# Reviewing a minibinder against an Actinomadura STAS domain protein

This site on a STAS domain-containing protein from Actinomadura asks a binder to cover a largely nonpolar helical surface while accommodating the charged residues, mostly basic, around its rim. The starting design, a 64-residue minibinder, met it with its first two helices and the loop between them. Every structure, contact and outcome here was computed, and none was measured in a lab.

Target sequence: MYAHSAGRRPAPGPGSQRSGAPARPGRPSLETRSRAHGPATVLALAGDLVADTVVTAEARILTTVVLSPRPLRLVLDLSGVGAVDSQGAALLAKTRFAVRAARGTLHLVAPYGSPARRVLNRHLLKSAVQRVEDLDTEFGIAPAGS

Starting binder: SRLLRFFFRRLIRRGASEEDFFEFARHSSLDEEEFAEAADEFVEERGGSGRLRRRFRRYYREEE

Modelled complex:
């Protein structure tokens, strides 16, 4: 009976070498996308939040904070974040202070088991949800099928 | 840092309180000169006291 231990699978094709995706060039990357969700701005981060990417991430977060319409309601979606180092964690902590200074509100999407959730301090954990839709009642968005 | 000064100015114009501005600035990894410049920008835009400068001095004294 085969099982998930199919790691004993023969190499894919005997004549093929270990073909991997091209080796990463050794530099982390981060993509950011923004969208509206009711009255909120959702800024999604995908990739690594580490020293090599944190300056770009900070610029995008701060730009979103200062250019969004009032009142600022920011949802930082971290569900696509992989590695987070100490500089990435510091940026998340700083984001709370930036949103407060802009007189806004902050929520984070950080599902259980996700790498980003493990680095959130207690203040950020209070504002963490599993999905953007968990905030629909707070944002006045009618549930589907109402 | 030029980017940070842009964001500081925008936050001040969005009505950041002195306390909230200080808290954001002190979490921004500023050196002493950069923090003094941020405090100067706040005073220039909103008027006010040397309170930010005193908190700046206290912050760096405590870091020693």
């Amino acid at each position: 009976m085969y099982a998930h231990s199919a790691g004993r699978r023969p190499a894919p094709g005997p004549g093929s070498q270990r073909s991997g995706a091209p080796a990463r060039p050794g530099r982390p990357s981060l993509e950011t996308r923004s969208r509206a969700h009711g009255p909120a701005t959702v800024l999604a981060l995908a990739g690594d939040l580490v020293a090599d990417t944190v300056v770009t991430a900070e610029a995008r977060i701060l730009t979103t904070v200062v250019l969004s319409p009032r009142p600022l309601r920011l949802v930082l979606d971290l569900s696509g974040v992989g590695a987070v180092d100490s500089q990435g964690a510091a940026l998340l902590a700083k984001t709370r202070f930036a949103v407060r200074a802009a007189r806004g509100t902050l929520h984070l999407v950080a599902p259980y088991g996700s790498p980003a959730r493990r680095v959130l301090n207690r203040h950020l954990l209070k504002s963490a949800v599993q999905r953007v839709e968990d905030l629909d009642t707070e944002f006045g968005i009618a549930p589907a099928g109402s | 840092s030029r980017l940070l000064r842009f964001f500081f100015r925008r936050l001040i114009r969005r009505g950041a309180s002195e306390e909230d501005f200080f808290e954001f600035a002190r979490h921004s990894s500023l050196d002493e000169e950069e923090f003094a410049e941020a405090a100067d920008e706040f005073v220039e835009e909103r008027g006010g006291s040397g309170r930010l400068r005193r908190r700046f001095r206290r912050y760096y004294r405590e870091e020693e």

Each trial altered the best design so far and was compared with it. Changes always refer to binder residues.

## 1. R14→F/S17→N/D20→N

Binder R14, on helix 1, hydrogen-bonded to the backbone of target V66 and S68 and lay near the like-charged R70. Binder D20, on helix 2, formed a salt bridge with target R100, while S17 in the loop had no lasting contact. The variant was a far poorer predicted binder and could not be placed reliably. Removing polar anchors from both helices at once may have been too costly.

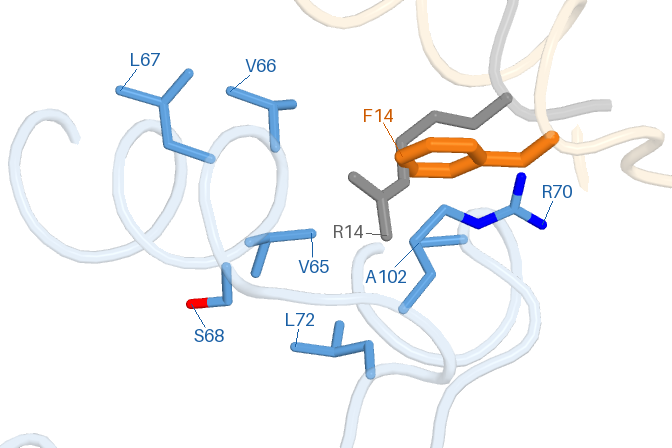
R14→F near target V66, S68 and R70, with the old side chain gray, the new one orange and target residues blue. These views use one predicted model apiece and draw its polar contacts as dashes; some don't hold up in repeat predictions, and the text doesn't count them.

## 2. R13→E/E23→Y/H27→W

Binder R13 grazed target R70, and E23 and H27 on helix 2 both rested on target F97. Predicted affinity fell steeply, and no trustworthy complex emerged. Two large rings may have crowded F97, although the charge reversal could also have contributed.

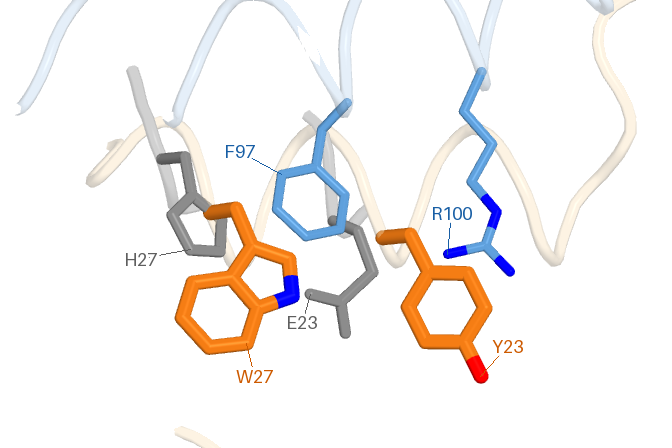
H27→W and E23→Y beside target F97 and R100.

## 3. F24→W/H27→I

Binder F24 lay among target L62, K94, F97 and A98, with H27 alongside on F97. This pair scored far below the starting design, with an uncertain placement. Tryptophan may be too large for the space that phenylalanine filled.

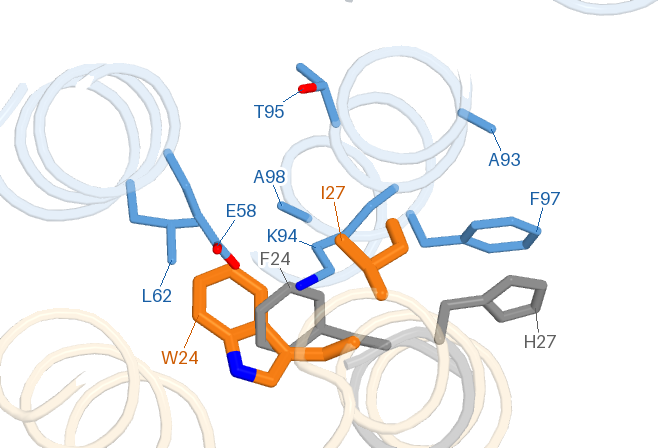
F24→W and H27→I, overlaid on the earlier pose, near target L62, K94, F97 and A98.

## 4. D20→G/H27→L

Binder D20 touched target A101 as well as pairing with R100, and H27 leaned on target F97. The variant was predicted to bind much more weakly and had no dependable pose. Glycine cannot form the salt bridge and tends to loosen helices, but its effect could not be separated from the leucine's.

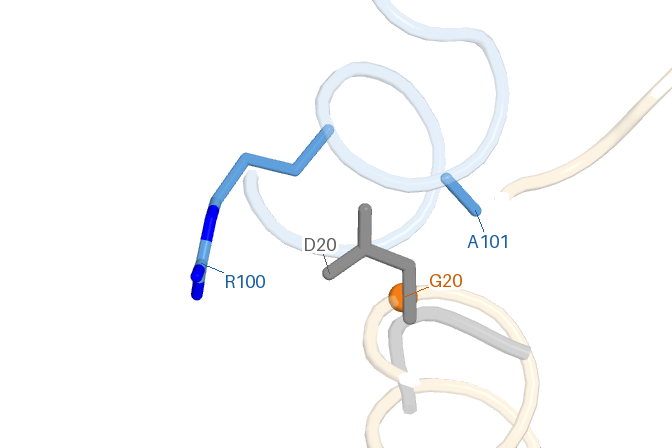
D20→G opposite target R100 and A101.

## 5. F7→Q/A16→I/F24→V

Binder F7 on helix 1 covered target L62, T63 and V66. Loop residue A16 met target A101, and F24 reached from target L62 across to F97. Predicted affinity dropped sharply, and the model found no convincing arrangement. Exchanging both rings for a polar side chain and a short one probably removed too much nonpolar surface.

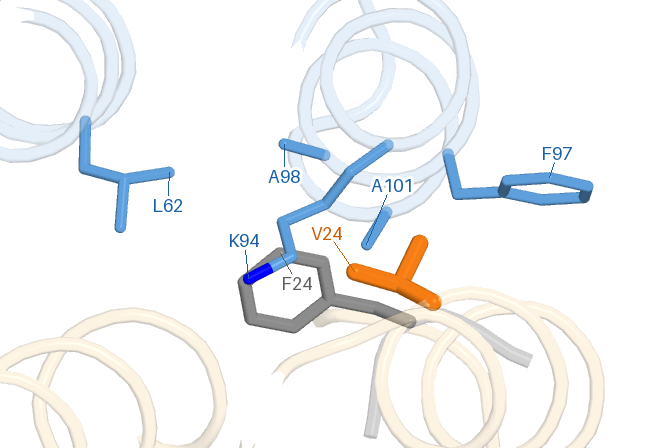
F24→V, overlaid on the earlier pose, among target L62, K94, F97 and A98.

## 6. D20→A/S28→A

Binder D20 paired with target R100, while S28, just past helix 2, only brushed target K94. The result was a much poorer predicted binder with an unresolved pose. Alanine suits a helix, so lost polar interactions seemed a likelier cause than a weakened helix 2.

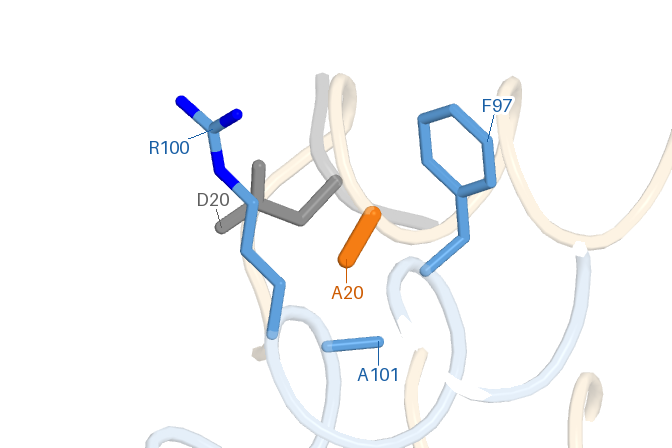
D20→A, overlaid on the earlier pose, near target F97, R100 and A101.

## 7. F7→V/F21→L

Binder F7 spanned target L62, T63 and V66, whereas F21 on helix 2 had no persistent target contact. Predicted affinity increased, and both changes were carried forward. Of those three target residues, V7 kept only L62, and L21 stayed clear of the target. However, binder L3 now reached target A59, and binder F6 reached target L67. The smaller side chains may have let helix 1 settle more evenly along the surface, though neither change was tested alone.

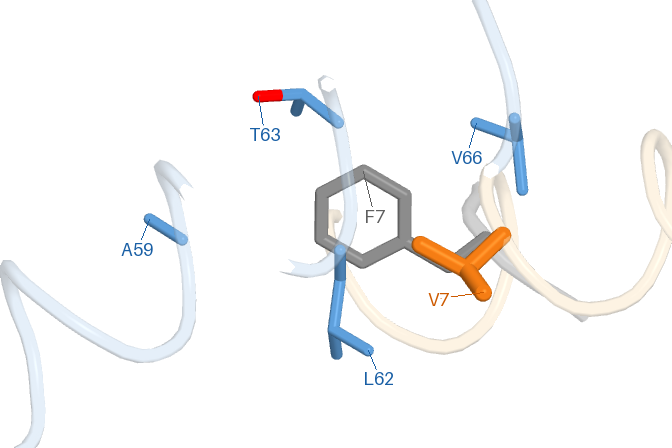
F7→V facing target A59, L62, T63 and V66.

## 8. R14→Q/H27→L/E64→Q

Binder R14 bonded to the backbone of target V66 and S68 near R70, H27 touched target F97, and the terminal E64 was away from the interface. The variant scored below the trial 7 design. Q14 kept the V66 bond and touched R70 but lost the S68 bond, while L27 contacted target K94 as well as F97. These mixed shifts did not identify a cause.

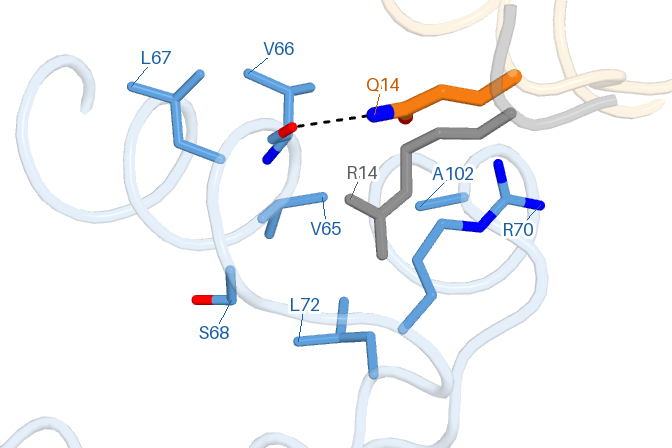
R14→Q beside target V66, S68 and R70.

## 9. L3→E/A16→V/H27→D

Binder L3, A16 and H27 rested on target A59, A101 and F97, respectively. Much weaker binding was predicted, with no credible pose. Two carboxylates had been introduced opposite nonpolar partners, where shedding their bound water was probably expensive.

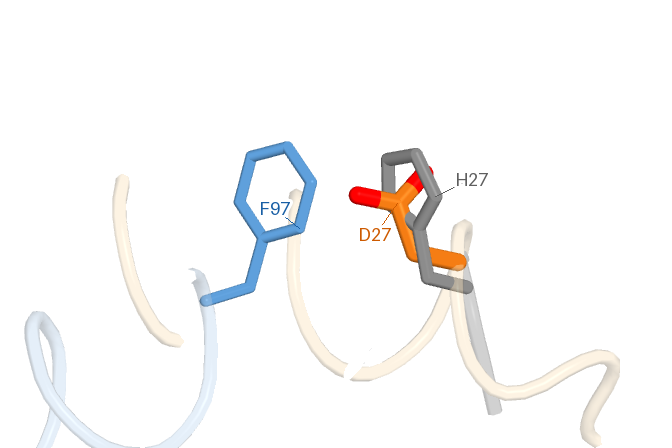
H27→D, overlaid on the earlier pose, next to target F97.

## 10. F22→V/H27→L

Binder F22 on helix 2 made no regular contact with the target, while H27 sat against target F97. The pair scored far below the best design so far and left the placement in doubt. Shrinking F22 might have disturbed the binder's own packing, adding to any cost at position 27.

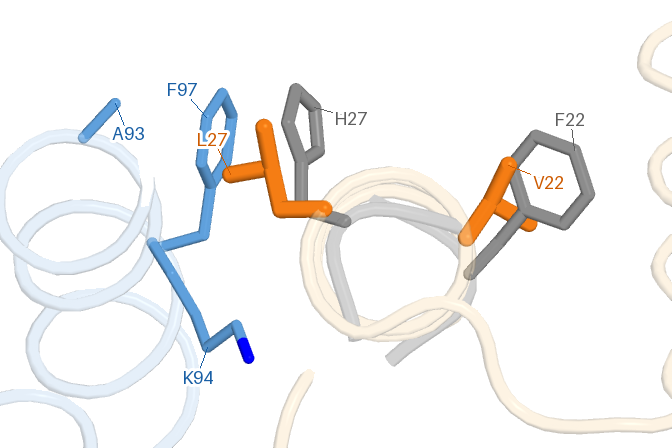
H27→L and F22→V, overlaid on the earlier pose, with target A93, K94 and F97.

## 11. H27→L/L52→R

Binder H27 contacted target F97, and L52 on helix 4 lay outside the interface. Predicted affinity decreased greatly, and the complex was poorly defined. Arginine may have disrupted the binder's fold, but H27→L had also featured in three earlier losses and was suspect too.

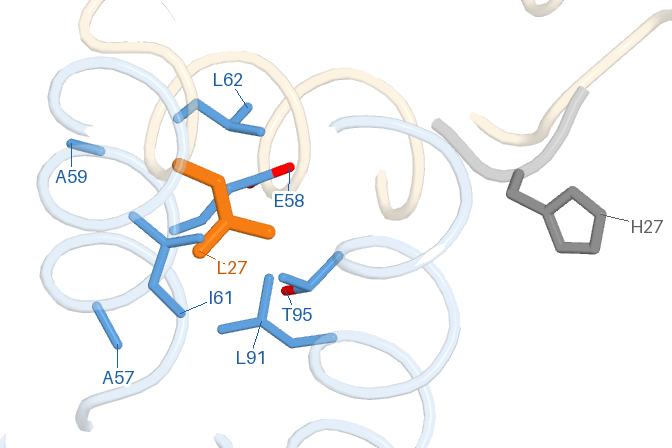
H27→L, overlaid on the earlier pose, with target residues including E58, L62, L91 and T95.

## 12. L3→M/R13→K/D20→T

Binder L3 touched target A59, R13 made a hydrogen bond involving backbone with target R70, and D20 paired with target R100. This was a far poorer predicted binder, lacking a reliable pose. The first two changes were chemically mild, which cast suspicion on threonine, an uncharged, branched residue that fits helices poorly.

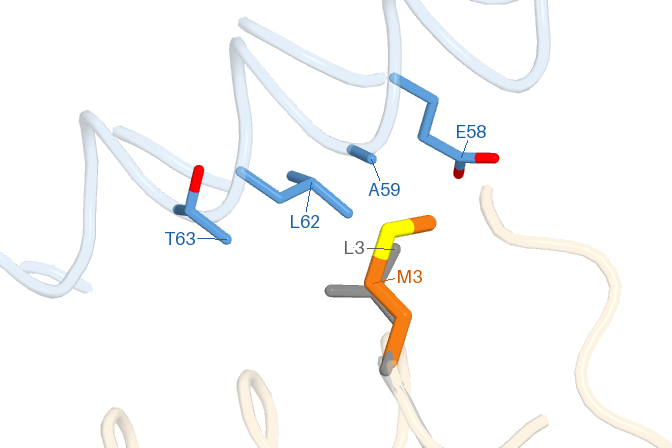
L3→M, overlaid on the earlier pose, near target E58, A59, L62 and T63.

## 13. L4→E/F8→T/R14→Q

All three positions lay on helix 1. Binder L4 skimmed target E58 and L62, F8 had no stable target contact, and R14 bonded to the backbone of target V66 and S68 close to R70. The variant was predicted to bind more tightly and became the best design so far.

E4 formed a salt bridge with target K94, despite sitting near the like-charged target E58. Q14 kept the V66 backbone bond without placing a positive charge beside R70, and T8 remained off the interface. Binder L3 added target E58 and L62, and V7 added target V66, while F6 lost target L67. A better charge match at both ends of the helix plausibly helped. Because R14→Q also appeared in the weaker trial 8 variant, the credit belonged to the combination.

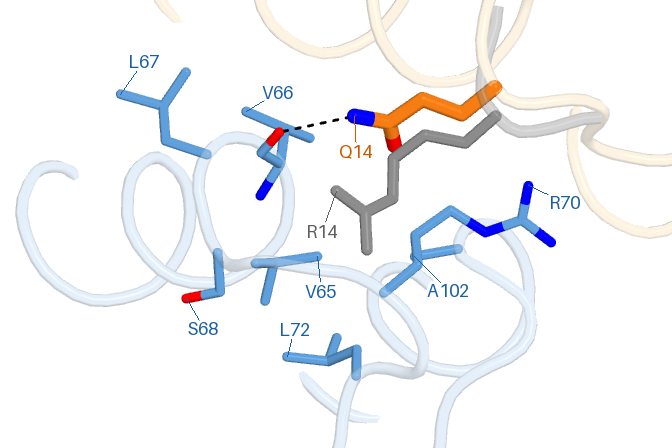
R14→Q with target V66, L67, S68 and R70.

## 14. D20→G/R57→L

Binder D20 still paired with target R100 and touched A101, while binder R57 on helix 4 had no regular target partner. Predicted affinity fell far below that of the trial 13 design. G20 only grazed target F97 and A101, and binder L57 made no contact. A new hydrogen bond from binder Q14 to target R70 apparently did not offset the lost salt bridge or any effect of leucine on the fold.

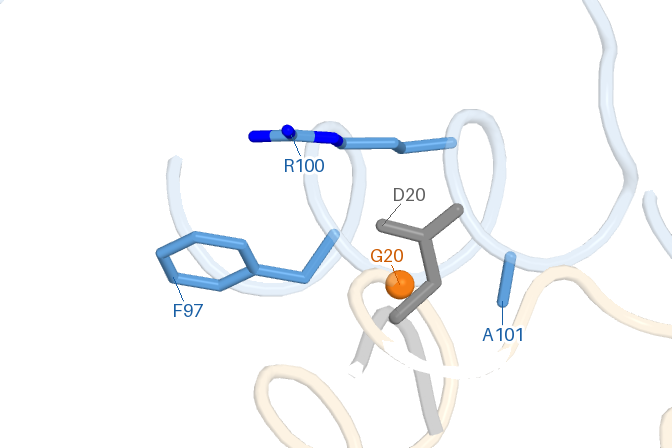
D20→G near target F97, R100 and A101.

## 15. L3→F/V7→Y/L11→F

These binder residues formed the nonpolar face of helix 1. L3 lay on target E58, A59 and L62, V7 on L62 and V66, and L11 on V66, A101 and A102. The variant was predicted to bind far more weakly and could not be positioned with confidence. Three aromatic rings probably overfilled a surface that aliphatic side chains already fitted.

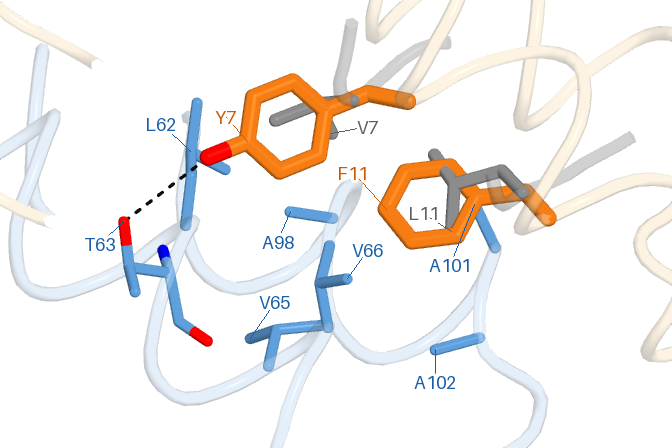
L11→F and V7→Y against target L62, V66, A101 and A102.

## 16. D20→G/A25→M

Binder D20 held the salt bridge to target R100, and A25 on helix 2 had no steady partner on the target. Predicted affinity was essentially unchanged, and the trial 13 design was retained. G20 made only glancing contacts and M25 none. However, binder S17 hydrogen-bonded to the backbone of target R100 and A101, and binder Q14 bonded to target R70. These bonds may have compensated, suggesting that the salt bridge was replaceable in some settings.

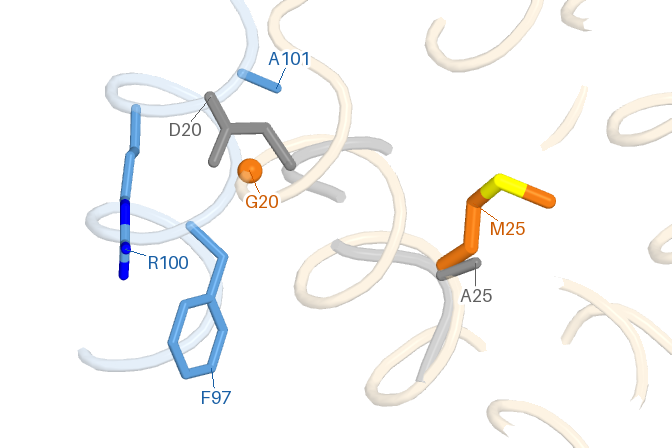
D20→G and A25→M with target F97, R100 and A101.

## 17. R5→I/D20→G

Binder R5 on helix 1 did not engage the target, whereas D20 met target R100 and A101. The pair gave a poorer predicted binder. I5 made no contact and G20 very little. Binder S17 gained a backbone bond to target A101, but V7 lost target V66. Compensation for the missing aspartate seemed less complete than in trial 16.

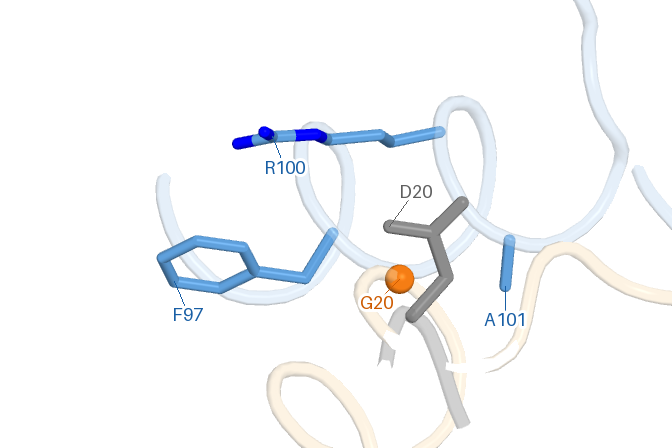
D20→G facing target F97, R100 and A101.

## 18. D20→G/E45→A/E63→N

Of these binder residues, only D20 engaged the target, at R100 and A101, while E45 on helix 3 and E63 on helix 4 did not. Predicted affinity decreased. G20 brushed the surface, binder E19 took over the salt bridge to target R100, and binder S17 bonded to the backbone of target A101. The substitute pairing may have been less favorable, or removing three negative charges may have lessened attraction to the basic rim.

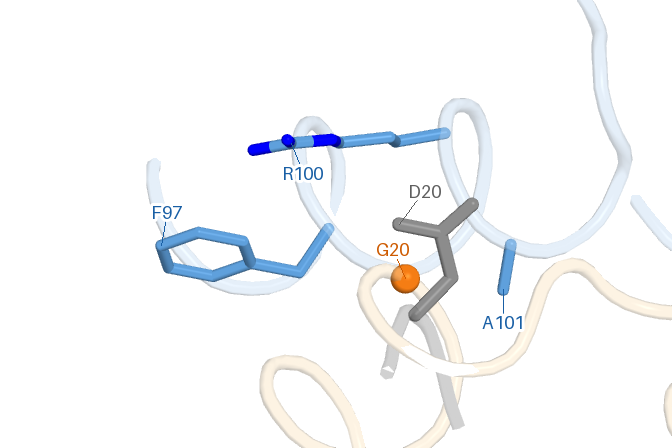
D20→G alongside target F97, R100 and A101.

## 19. D20→G/H27→L

The trial 4 pair returned on the newer background, where binder D20 still paired with target R100 and H27 touched target F97. It scored below the best design so far. G20 made little contact, L27 reached target K94 and F97, and binder E19 paired with target R100. Binder S17 met target R103 and the A101 backbone. The added contacts did not explain the decline, but every variant carrying L27 had lost ground, suggesting that histidine suited this edge better.

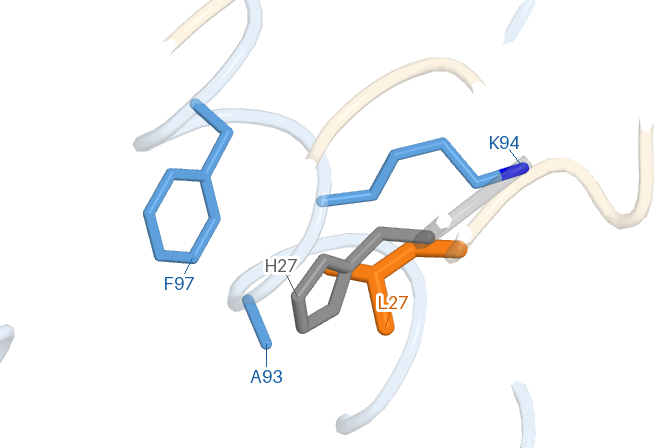
H27→L next to target A93, K94 and F97.

## The resulting design and the site's preferences

The best design overall came from trial 13. It carried L4→E/F7→V/F8→T/R14→Q/F21→L and was a better predicted binder than the start, with a confidently modelled interface.

Final binder: SRLERFVTRRLIRQGASEEDLFEFARHSSLDEEEFAEAADEFVEERGGSGRLRRRFRRYYREEE

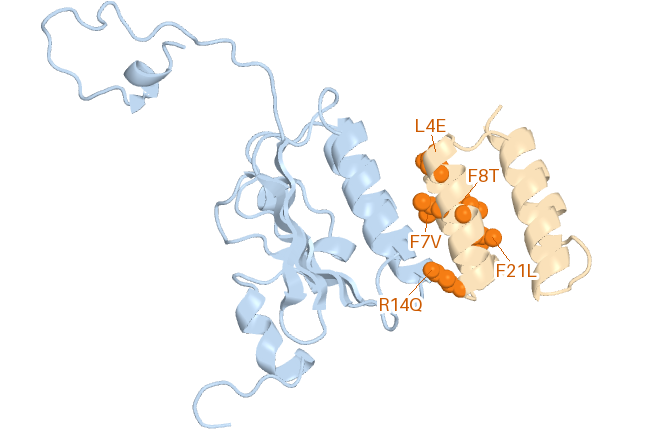
The final complex, with the target pale blue, the binder pale orange and side chains that differ from the start as orange spheres.

The predictions favored modest aliphatic side chains along helix 1, with binder L3, V7 and L11 covering target A59, L62, V66, A101 and A102. Binder R10 added packing on target V66, and the small A16 fitted against target A101. On helix 2, they favored keeping F24 among target L62, K94, F97 and A98, with E23 and H27 flanking that F97.

At the rim, they favored an acid at binder position 4 for target K94, a neutral hydrogen-bond donor at 14 for the target V66 backbone, and aspartate at 20 for target R100. No variant lacking that aspartate did better than a tie in predicted affinity.

The predictions argued against crowding helix 1 with aromatics, resizing F24, replacing H27, or setting carboxylates against the nonpolar patch. Since changes were always made in groups, these preferences remain inferences from combinations.